Designing a minibinder for a bacterial MaoC family dehydratase

A tryptophan stands out on one strand of the target, a bacterial MaoC family dehydratase, in a site that also takes in helices and aspartate-bearing loops. All structures and outcomes here are a model's predictions, plausible but untested by experiment.

Target sequence: MTEILITDDDLAWVGRELEFVSDVVTESQVRQFVAATDDYHPAYDGESADELGIEHIAPPMLYYGITRPWVGLDGYADDGTVLHQRPLVGTGQAMGGTLSVEWIRPLHVGDRLRGVRTLASLEEKQGSRMRFALAVWNTEYRDQNGELVIREQYEQILF

Starting binder, 91 residues: MFRFKFGDGLIINPKLKIPKDSEWPLRILRQFVGYTILEALGEDPLLKQAAAFVLKLGRKVKSIEVEIEEDDEENTITVSVTFEFEPKEES

This is the structural model for those sequences.
Amino acid sequence: MTEILITDDDLAWVGRELEFVSDVVTESQVRQFVAATDDYHPAYDGESADELGIEHIAPPMLYYGITRPWVGLDGYADDGTVLHQRPLVGTGQAMGGTLSVEWIRPLHVGDRLRGVRTLASLEEKQGSRMRFALAVWNTEYRDQNGELVIREQYEQILF
Amino acid sequence: MFRFKFGDGLIINPKLKIPKDSEWPLRILRQFVGYTILEALGEDPLLKQAAAFVLKLGRKVKSIEVEIEEDDEENTITVSVTFEFEPKEES
């Protein structure tokens, strides 16, 4: 008889929503991101975009930096991960995860994103060396008008 | 986040997968790589959580590897950034 990997307490996470609200996207954030990543494009500067007649947008990956939990040091585990963001399956360790992202529309200066992250599934899988739980997280980021901007899926291996 | 503990070492392997028909797919991958490297070095471009991460992790980056893979059946492209960290410093 094998031990239970995914407990009832773990399964209680399925369907649970975690909510994140970003700061408003600012030109200062865009300038910092562009300079730091060395990813210049005239679309990222409002004046340049206007002169060229192209849409003024924020860099696509800026959302990733501004939708993080705002916690102090006591909100982090010793391995640098944020506490209380997932079920502690098995030994409580995590591996993964592929982040899959789709932009419904570009992010713009002035947007404020509300992300709702839901644990869509938590299923035991048999790996080559061990059983593990595959957690699939879906997040939808909506602007201040409730319009979908970004959809992401994150796969996480728990063991 | 993909983590392996190996003796006293640690490996973290963030991955980003996007549709190949995304607008500016290679630029998006470049942004992800740049952001995750800066984050791992404590140089978060938005200055929010880099210090907390570095203080809690307590490890220096030993190596960084970047791999790009395409999947024609899924019509996706994925970048993987692999960080190998030294053991925690004693100080």
């Amino acid at each position: 008889m094998t031990e239970i990997l995914i407990t009832d307490d773990d399964l209680a996470w399925v369907g649970r929503e975690l909510e994140f609200v970003s700061d408003v996207v600012t030109e200062s954030q865009v300038r910092q991101f562009v300079a730091a990543t060395d990813d210049y494009h005239p679309a990222y500067d409002g004046e340049s975009a206007d002169e060229l007649g192209i849409e003024h947008i924020a860099p696509p990956m800026l959302y990733y930096g501004i939708t993080r939990p705002w916690v102090g040091l006591d909100g982090y585990a010793d391995d640098g991960t944020v506490l209380h963001q997932r079920p502690l399956v098995g030994t409580g360790q995590a591996m993964g995860g592929t982040l899959s992202v789709e932009w419904i529309r570009p992010l713009h200066v002035g947007d404020r994103l509300r992300g709702v992250r839901t644990l869509a599934s938590l299923e035991e899988k048999q790996g080559s060396r061990m059983r593990f739980a595959l957690a699939v997280w879906n997040t939808e980021y909506r602007d201040q008008n409730g319009e979908l901007v970004i959809r992401e899926q994150y796969e996480q291996i728990l063991f | 986040m993909f983590r392996f503990k190996f003796g006293d070492g640690l490996i973290i392997n963030p991955k980003l997968k996007i549709p190949k028909d995304s607008e500016w797919p290679l630029r998006i991958l470049r942004q992800f790589v740049g952001y995750t490297i800066l984050e791992a070095l404590g140089e978060d471009p938005l200055l929010k959580q880099a210090a907390a991460f570095v203080l809690k992790l307590g490890r220096k980056v030993k190596s960084i590897e970047v791999e790009i893979e395409e999947d024609d059946e899924e019509n996706t492209i994925t970048v993987s950034v692999t960080f190998e960290f030294e053991p925690k410093e004693e100080s």

Every substitution is in the binder. Each design is made from, and compared with, the running best, initially the starting binder.

Design 1. Problem: Does binding get better or worse with M1Q and F53S? Solution: Most likely neither, so both are dropped. Q1 gives up methionine's faint contact with target M95 and G96. In the second helix, F53 rests against target G80, whereas S53 hydrogen-bonds to that backbone and touches Y76, perhaps an even trade.

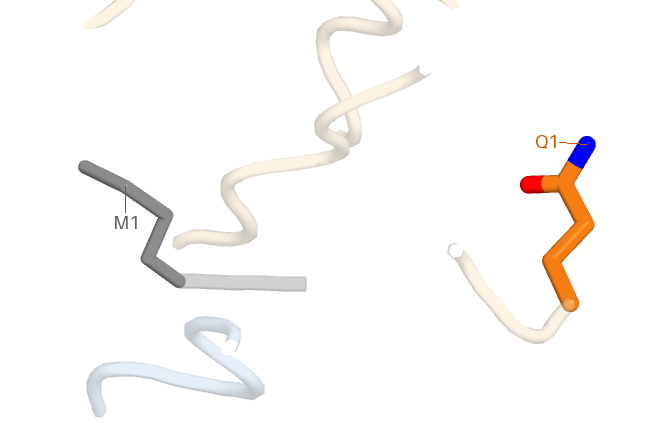
M1Q, with no target residue near enough to draw; close-ups show old side chains in gray, new ones in orange and target residues in blue. Each close-up shows one of several predicted models, with close polar atoms joined by dashes; a bond that most other predictions lack is treated as absent in the text.

Design 2. Problem: Do L46M and L57I weaken the interaction? Solution: No, it is predicted to be essentially unaffected, and neither is kept. In the loop between the binder's helices, flexible M46 retains leucine's contact with target Q29 and adds F33 and L62. Position 57 still only grazes the target around D78. Both substitutions preserve hydrophobic character.

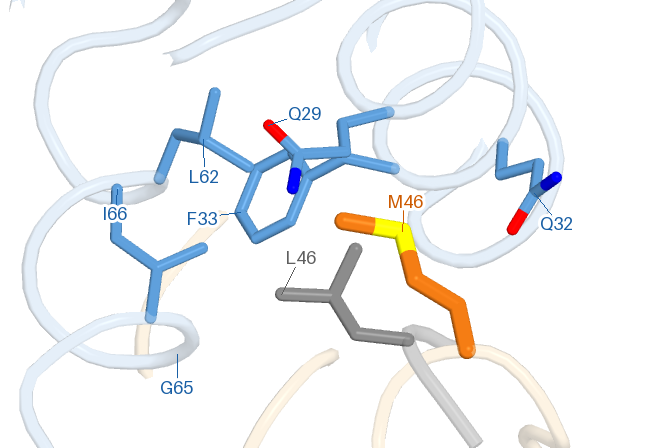
L46M with target Q29, F33 and L62.

Design 3. Problem: Does the P45H, K56Q variant bind more tightly or more loosely than the running best? Solution: More loosely, the model predicts, so it is discarded. K56 lies along target L73, Y76 and A77, while the shorter Q56 meets only D78. Lost packing may be responsible, although replacing proline could also disturb the binder's loop, where neither P45 nor H45 makes steady contact.

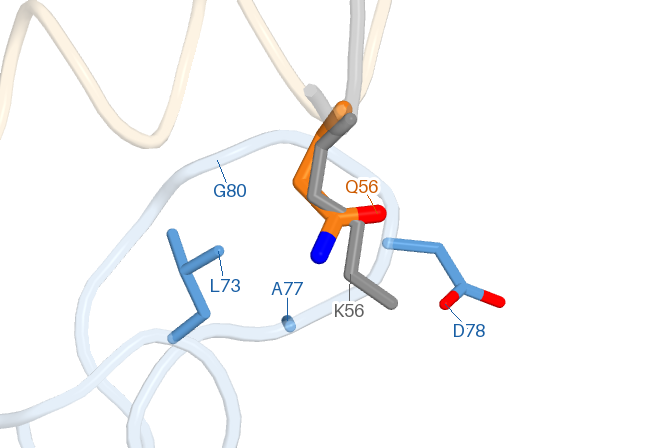
K56Q with target L73, A77 and D78.

Design 4. Problem: Can you tell whether Y35M and Q49M help or hurt binding? Solution: Probably neither, and the running best stands. In the first helix, M35 keeps tyrosine's contact with target Y64 and trades G65 for F33 and M61, suggesting that a ring is dispensable here. M49 stays against target Y76 and adds R68.

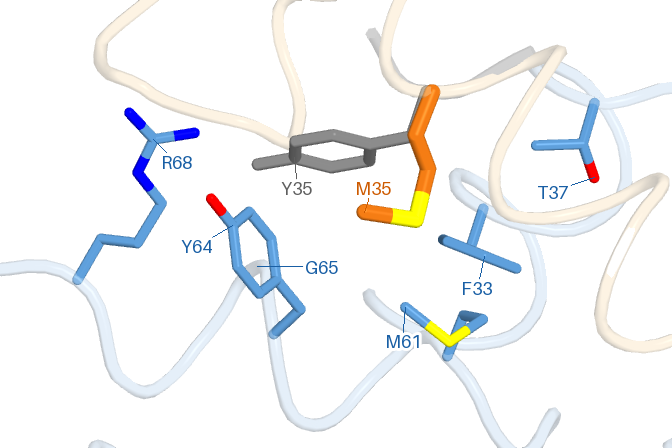
Y35M with target F33, M61 and Y64.

Design 5. Problem: Do L46T and L57H weaken the interaction? Solution: Yes, in the prediction, so both are dropped. T46 loses target Q29 and only skims G65 and W70, while H57 gains a hydrogen bond to the target's D78 backbone. Since methionine was tolerated, position 46 may need a longer hydrophobic side chain, though H57 could also contribute.

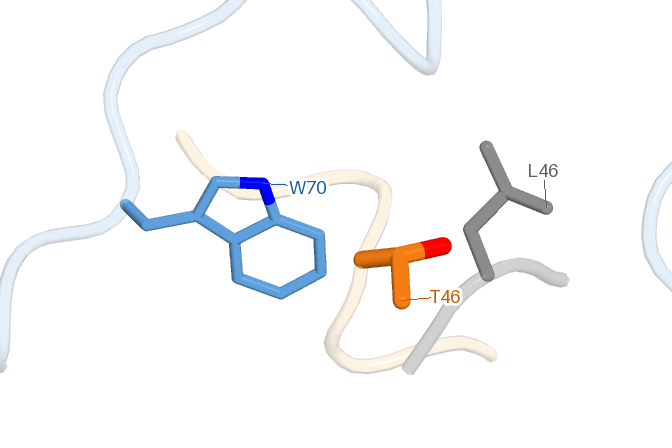
L46T with target W70.

Design 6. Problem: Does the K5Y, S22Q variant bind more tightly or more loosely? Solution: More tightly, by prediction, and it becomes the running best. Neither original residue has a steady contact. Q22, in a loop, now lies against target W103 and hydrogen-bonds to its backbone, as binder I18 loses touch with that tryptophan. Y5 merely brushes target R129. Glutamine's reach is a plausible explanation, but its effect is not isolated.

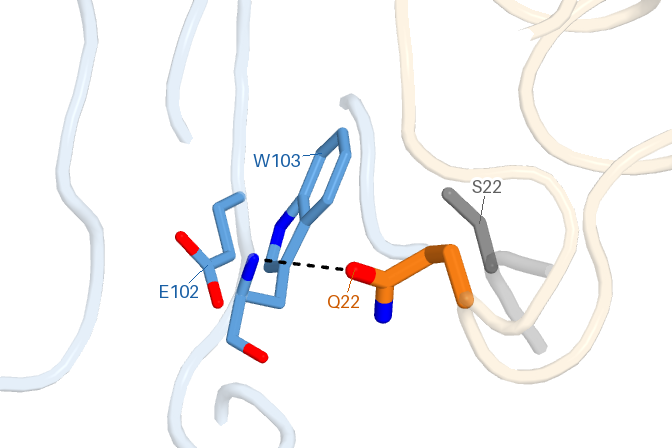
S22Q with target E102 and W103.

Design 7. Problem: Does binding get better or worse with P19L and L46S? Solution: Far worse, most likely; the model cannot place the binder reliably, and both are dropped. L46 had nestled against target Q29, F33 and L62, a patch serine is probably too small and polar to cover. Losing P19, which grazed target V101 and E102, might also alter the binder's third strand.

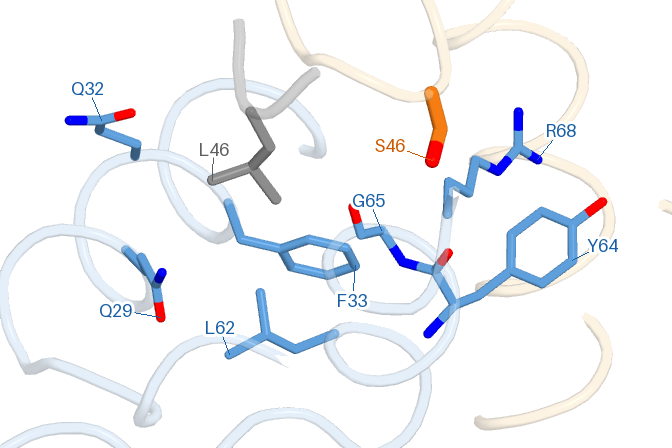
L46S, laid onto the earlier pose, with target Q29, F33 and L62.

Design 8. Problem: Do K17D and R27F weaken the interaction? Solution: Yes, the prediction is far worse, with no dependable pose, so neither stays. R27, in the first helix, had formed a salt bridge with target D39 and a hydrogen bond to the Y40 backbone; phenylalanine's ring can do neither. K17 had paired with the backbone of target L99 and V101, and aspartate generally suits strands poorly. Either loss could matter.

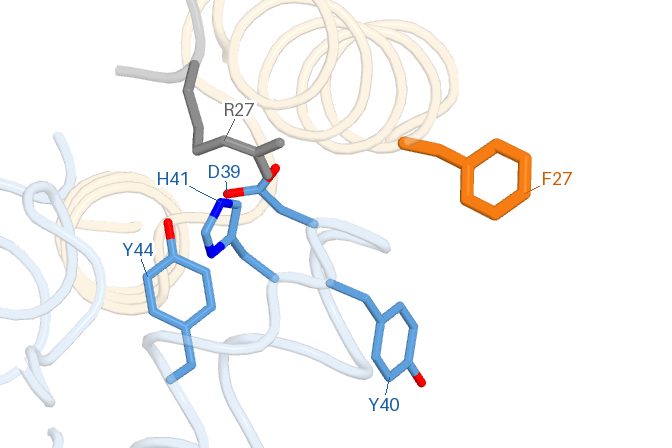
R27F, laid onto the earlier pose, with target D39, Y40 and H41.

Design 9. Problem: Does the Q31Y, L38F variant bind more tightly or more loosely? Solution: Far more loosely, the model suggests; its placement is uncertain and it is discarded. Q31 had hydrogen-bonded to target D39, Y44 and the M61 backbone, a network that bulky tyrosine probably cannot reproduce. Further along the helix, F38 may crowd target A36, where leucine had fitted.

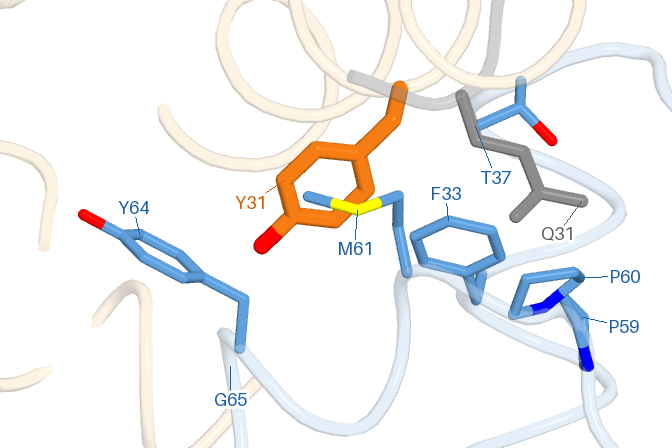
Q31Y with target F33, P59 and M61.

Design 10. Problem: Can you tell whether F6L and Q49N help or hurt binding? Solution: Most likely neither, and they are not kept. L6 sheds phenylalanine's marginal contact with target R129. N49 hydrogen-bonds to target Y76, which glutamine only grazed in this pose, so a new hydrogen bond need not bring a gain.

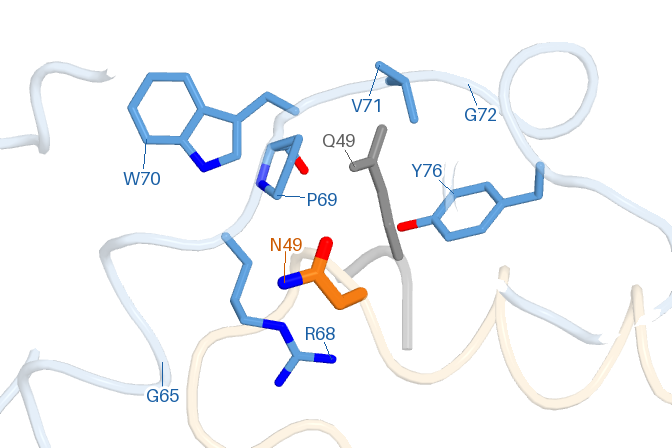
Q49N with target V71 and Y76.

Design 11. Problem: Do F4V and Q49V weaken the interaction? Solution: No, it is expected to hold about level, leaving the running best unchanged. In the first strand, the smaller V4 loosens phenylalanine's contact with target M95, while V49 settles against target Y76. These changes may be minor, or may cancel.

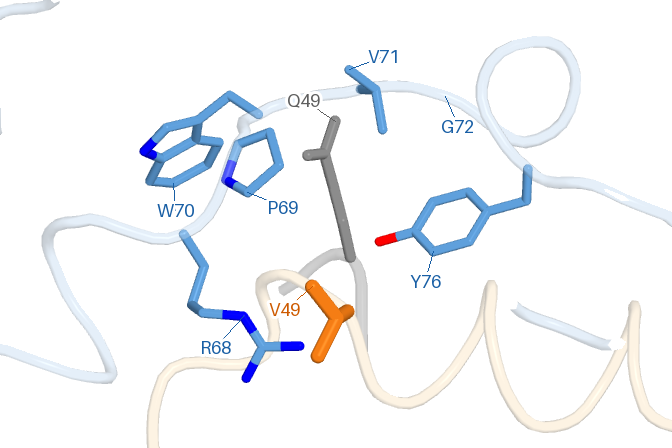
Q49V with target V71 and Y76.

Design 12. Problem: Does the P14L, Q22K variant bind more tightly or more loosely? Solution: Far more loosely, by prediction, with no trustworthy pose, so it is dropped. Lysine lacks the amide of Q22, which had hydrogen-bonded to the backbone of target W103. P14 had no steady contact, but may shape the loop leading into the binder's third strand. The cause remains ambiguous.

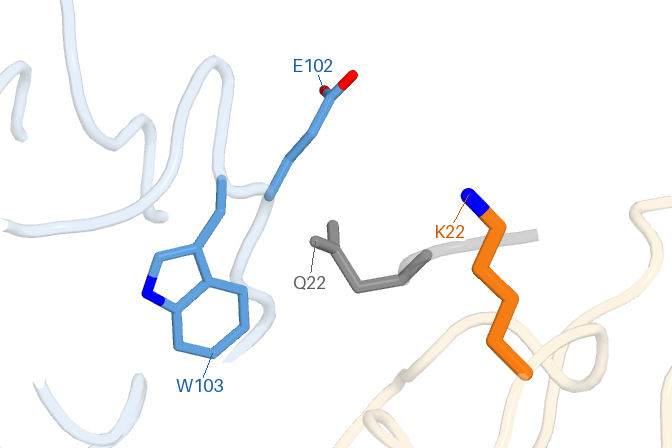
Q22K, laid onto the earlier pose, with target E102 and W103.

Design 13. Problem: Does binding get better or worse with G34K and L57I? Solution: Better, most likely, and both are carried forward. Where glycine made no steady contact, K34 leans on target T37 and hydrogen-bonds to its backbone; it may also steady the first helix. I57 grazes target D79 instead of D78. Binder W24 gains target P60, while binder R27 and R30 lose their bonds to target Y40 and D38, respectively. L57I brought no evident gain in design 2, which points toward K34 without isolating it.

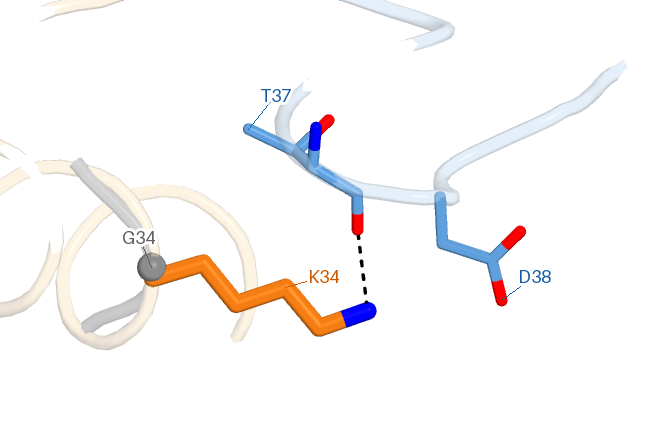
G34K with target T37 and D38.

Design 14. Problem: Do Q49S and F53R weaken the interaction? Solution: No, it is predicted to tighten, giving a new running best. S49 keeps glutamine's association with target Y76 and adds a hydrogen bond to the V71 backbone. F53 had no steady contact in the preceding pose, whereas R53 lies against target Y76 and G80 and hydrogen-bonds to the G80 backbone. S53 made similar contacts without a gain in design 1, so arginine's length or charge, or the small S49, may matter.

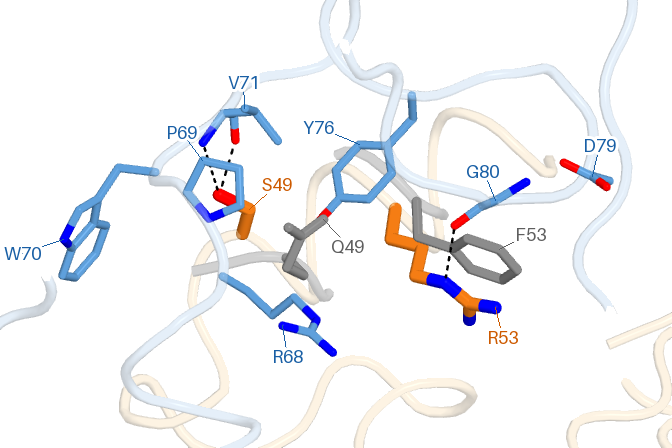
Q49S and F53R with target V71, Y76 and G80.

Design 15. Problem: Does the R3V, N13I variant bind more tightly or more loosely? Solution: More tightly, the model predicts, and both are kept. V3 still touches target D79 but gives up arginine's salt bridge there and its contact with M95. Position 13 has no steady contact before or after. Binder M1 gains target T81 and a hydrogen bond to Y154. The substituted residues' contacts do not explain the gain; perhaps valine and isoleucine stabilize their strands.

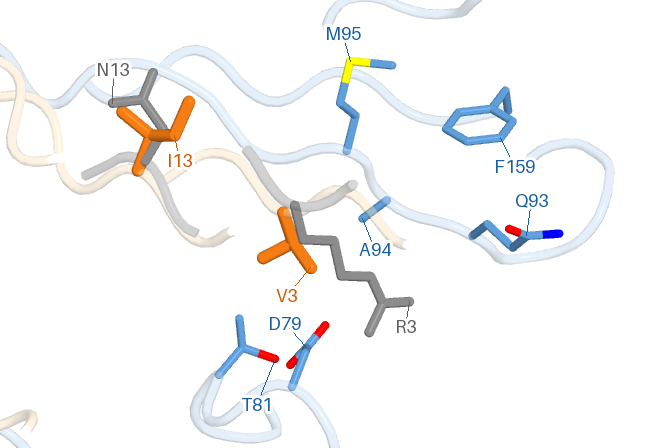
R3V and N13I with target D79, T81 and M95.

Design 16. Problem: Can you tell whether V33A and L55E help or hurt binding? Solution: They most likely hurt greatly, and are dropped. E55 touches target L73 more than leucine did, but puts a charge against a hydrophobic side chain. Position 33 has no steady target contact either way, so alanine might instead loosen the binder's own packing. Binder M1, F2 and L10 lose contact with target T81, G97 and D79, respectively.

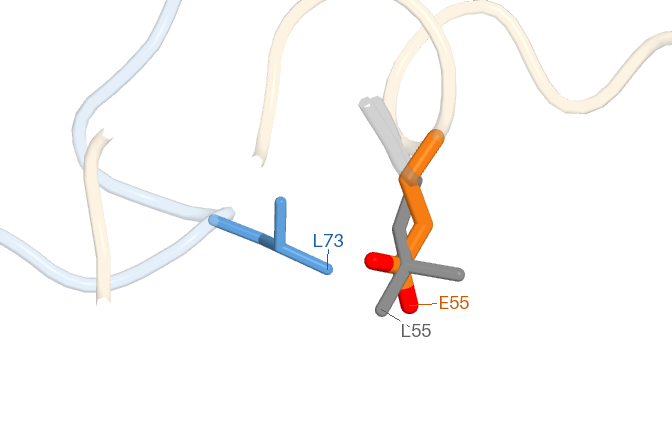
L55E with target L73.

Design 17. Problem: Do K15I and T36E weaken the interaction? Solution: No, it is predicted to be essentially unaffected, and neither is kept. Like lysine, I15 touches target T98 and pairs with the L99 backbone, a bond that needs no particular side chain. E36 hydrogen-bonds to target Y64, where threonine had no steady contact, without evident benefit.

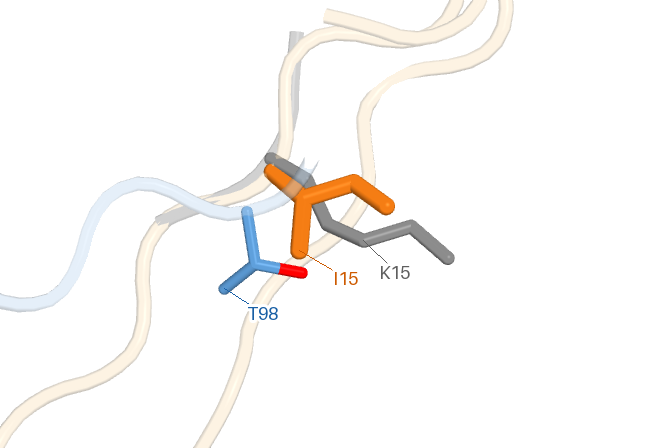
K15I with target T98.

Design 18. Problem: Does the I12L, K17N variant bind more tightly or more loosely? Solution: Neither; it is expected to bind about as well, so the running best stands. L12 grazes target D79 as isoleucine did. N17 preserves the backbone pairing with target L99 and V101, trading contact with T98 for a hydrogen bond to S100. Lysine's charge therefore seems dispensable here.

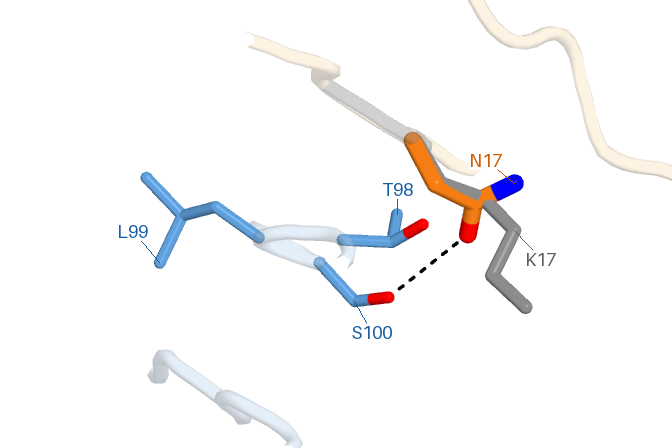
K17N with target T98, L99 and S100.

The best overall is design 15, carrying R3V, K5Y, N13I, S22Q, G34K, Q49S, F53R and L57I. It is predicted to bind far better than the starting binder, with a confidently modelled interface.

Final sequence: MFVFYFGDGLIIIPKLKIPKDQEWPLRILRQFVKYTILEALGEDPLLKSAAARVLKIGRKVKSIEVEIEEDDEENTITVSVTFEFEPKEES

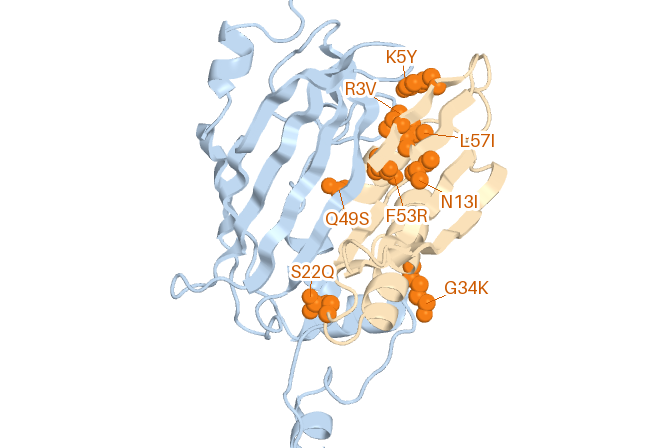
The final complex, with the target pale blue, the binder pale orange and side chains that differ from the start as orange spheres.

The predictions favor a binder that pairs its backbone with target G97, L99 and V101, with some freedom in the side chains at binder positions 15 and 17. They favor Q22 beside target W103, and a first helix offering R27 to target D39, Q31 to the network around D39, Y44 and M61, and K34 to T37. Hydrophobic I28 and F32 cover target M61, and position 46 suits leucine or methionine near target Q29. In the second helix, S49, R53 and a long K56 follow the target from Y76 to G80.

The predictions disfavor small polar residues at binder position 46, aromatics at 27 or 31, lysine at 22, glutamine at 56, glutamate at 55 and replacement of the binder's prolines. Each warning comes from paired substitutions, so the partner may share or bear the blame.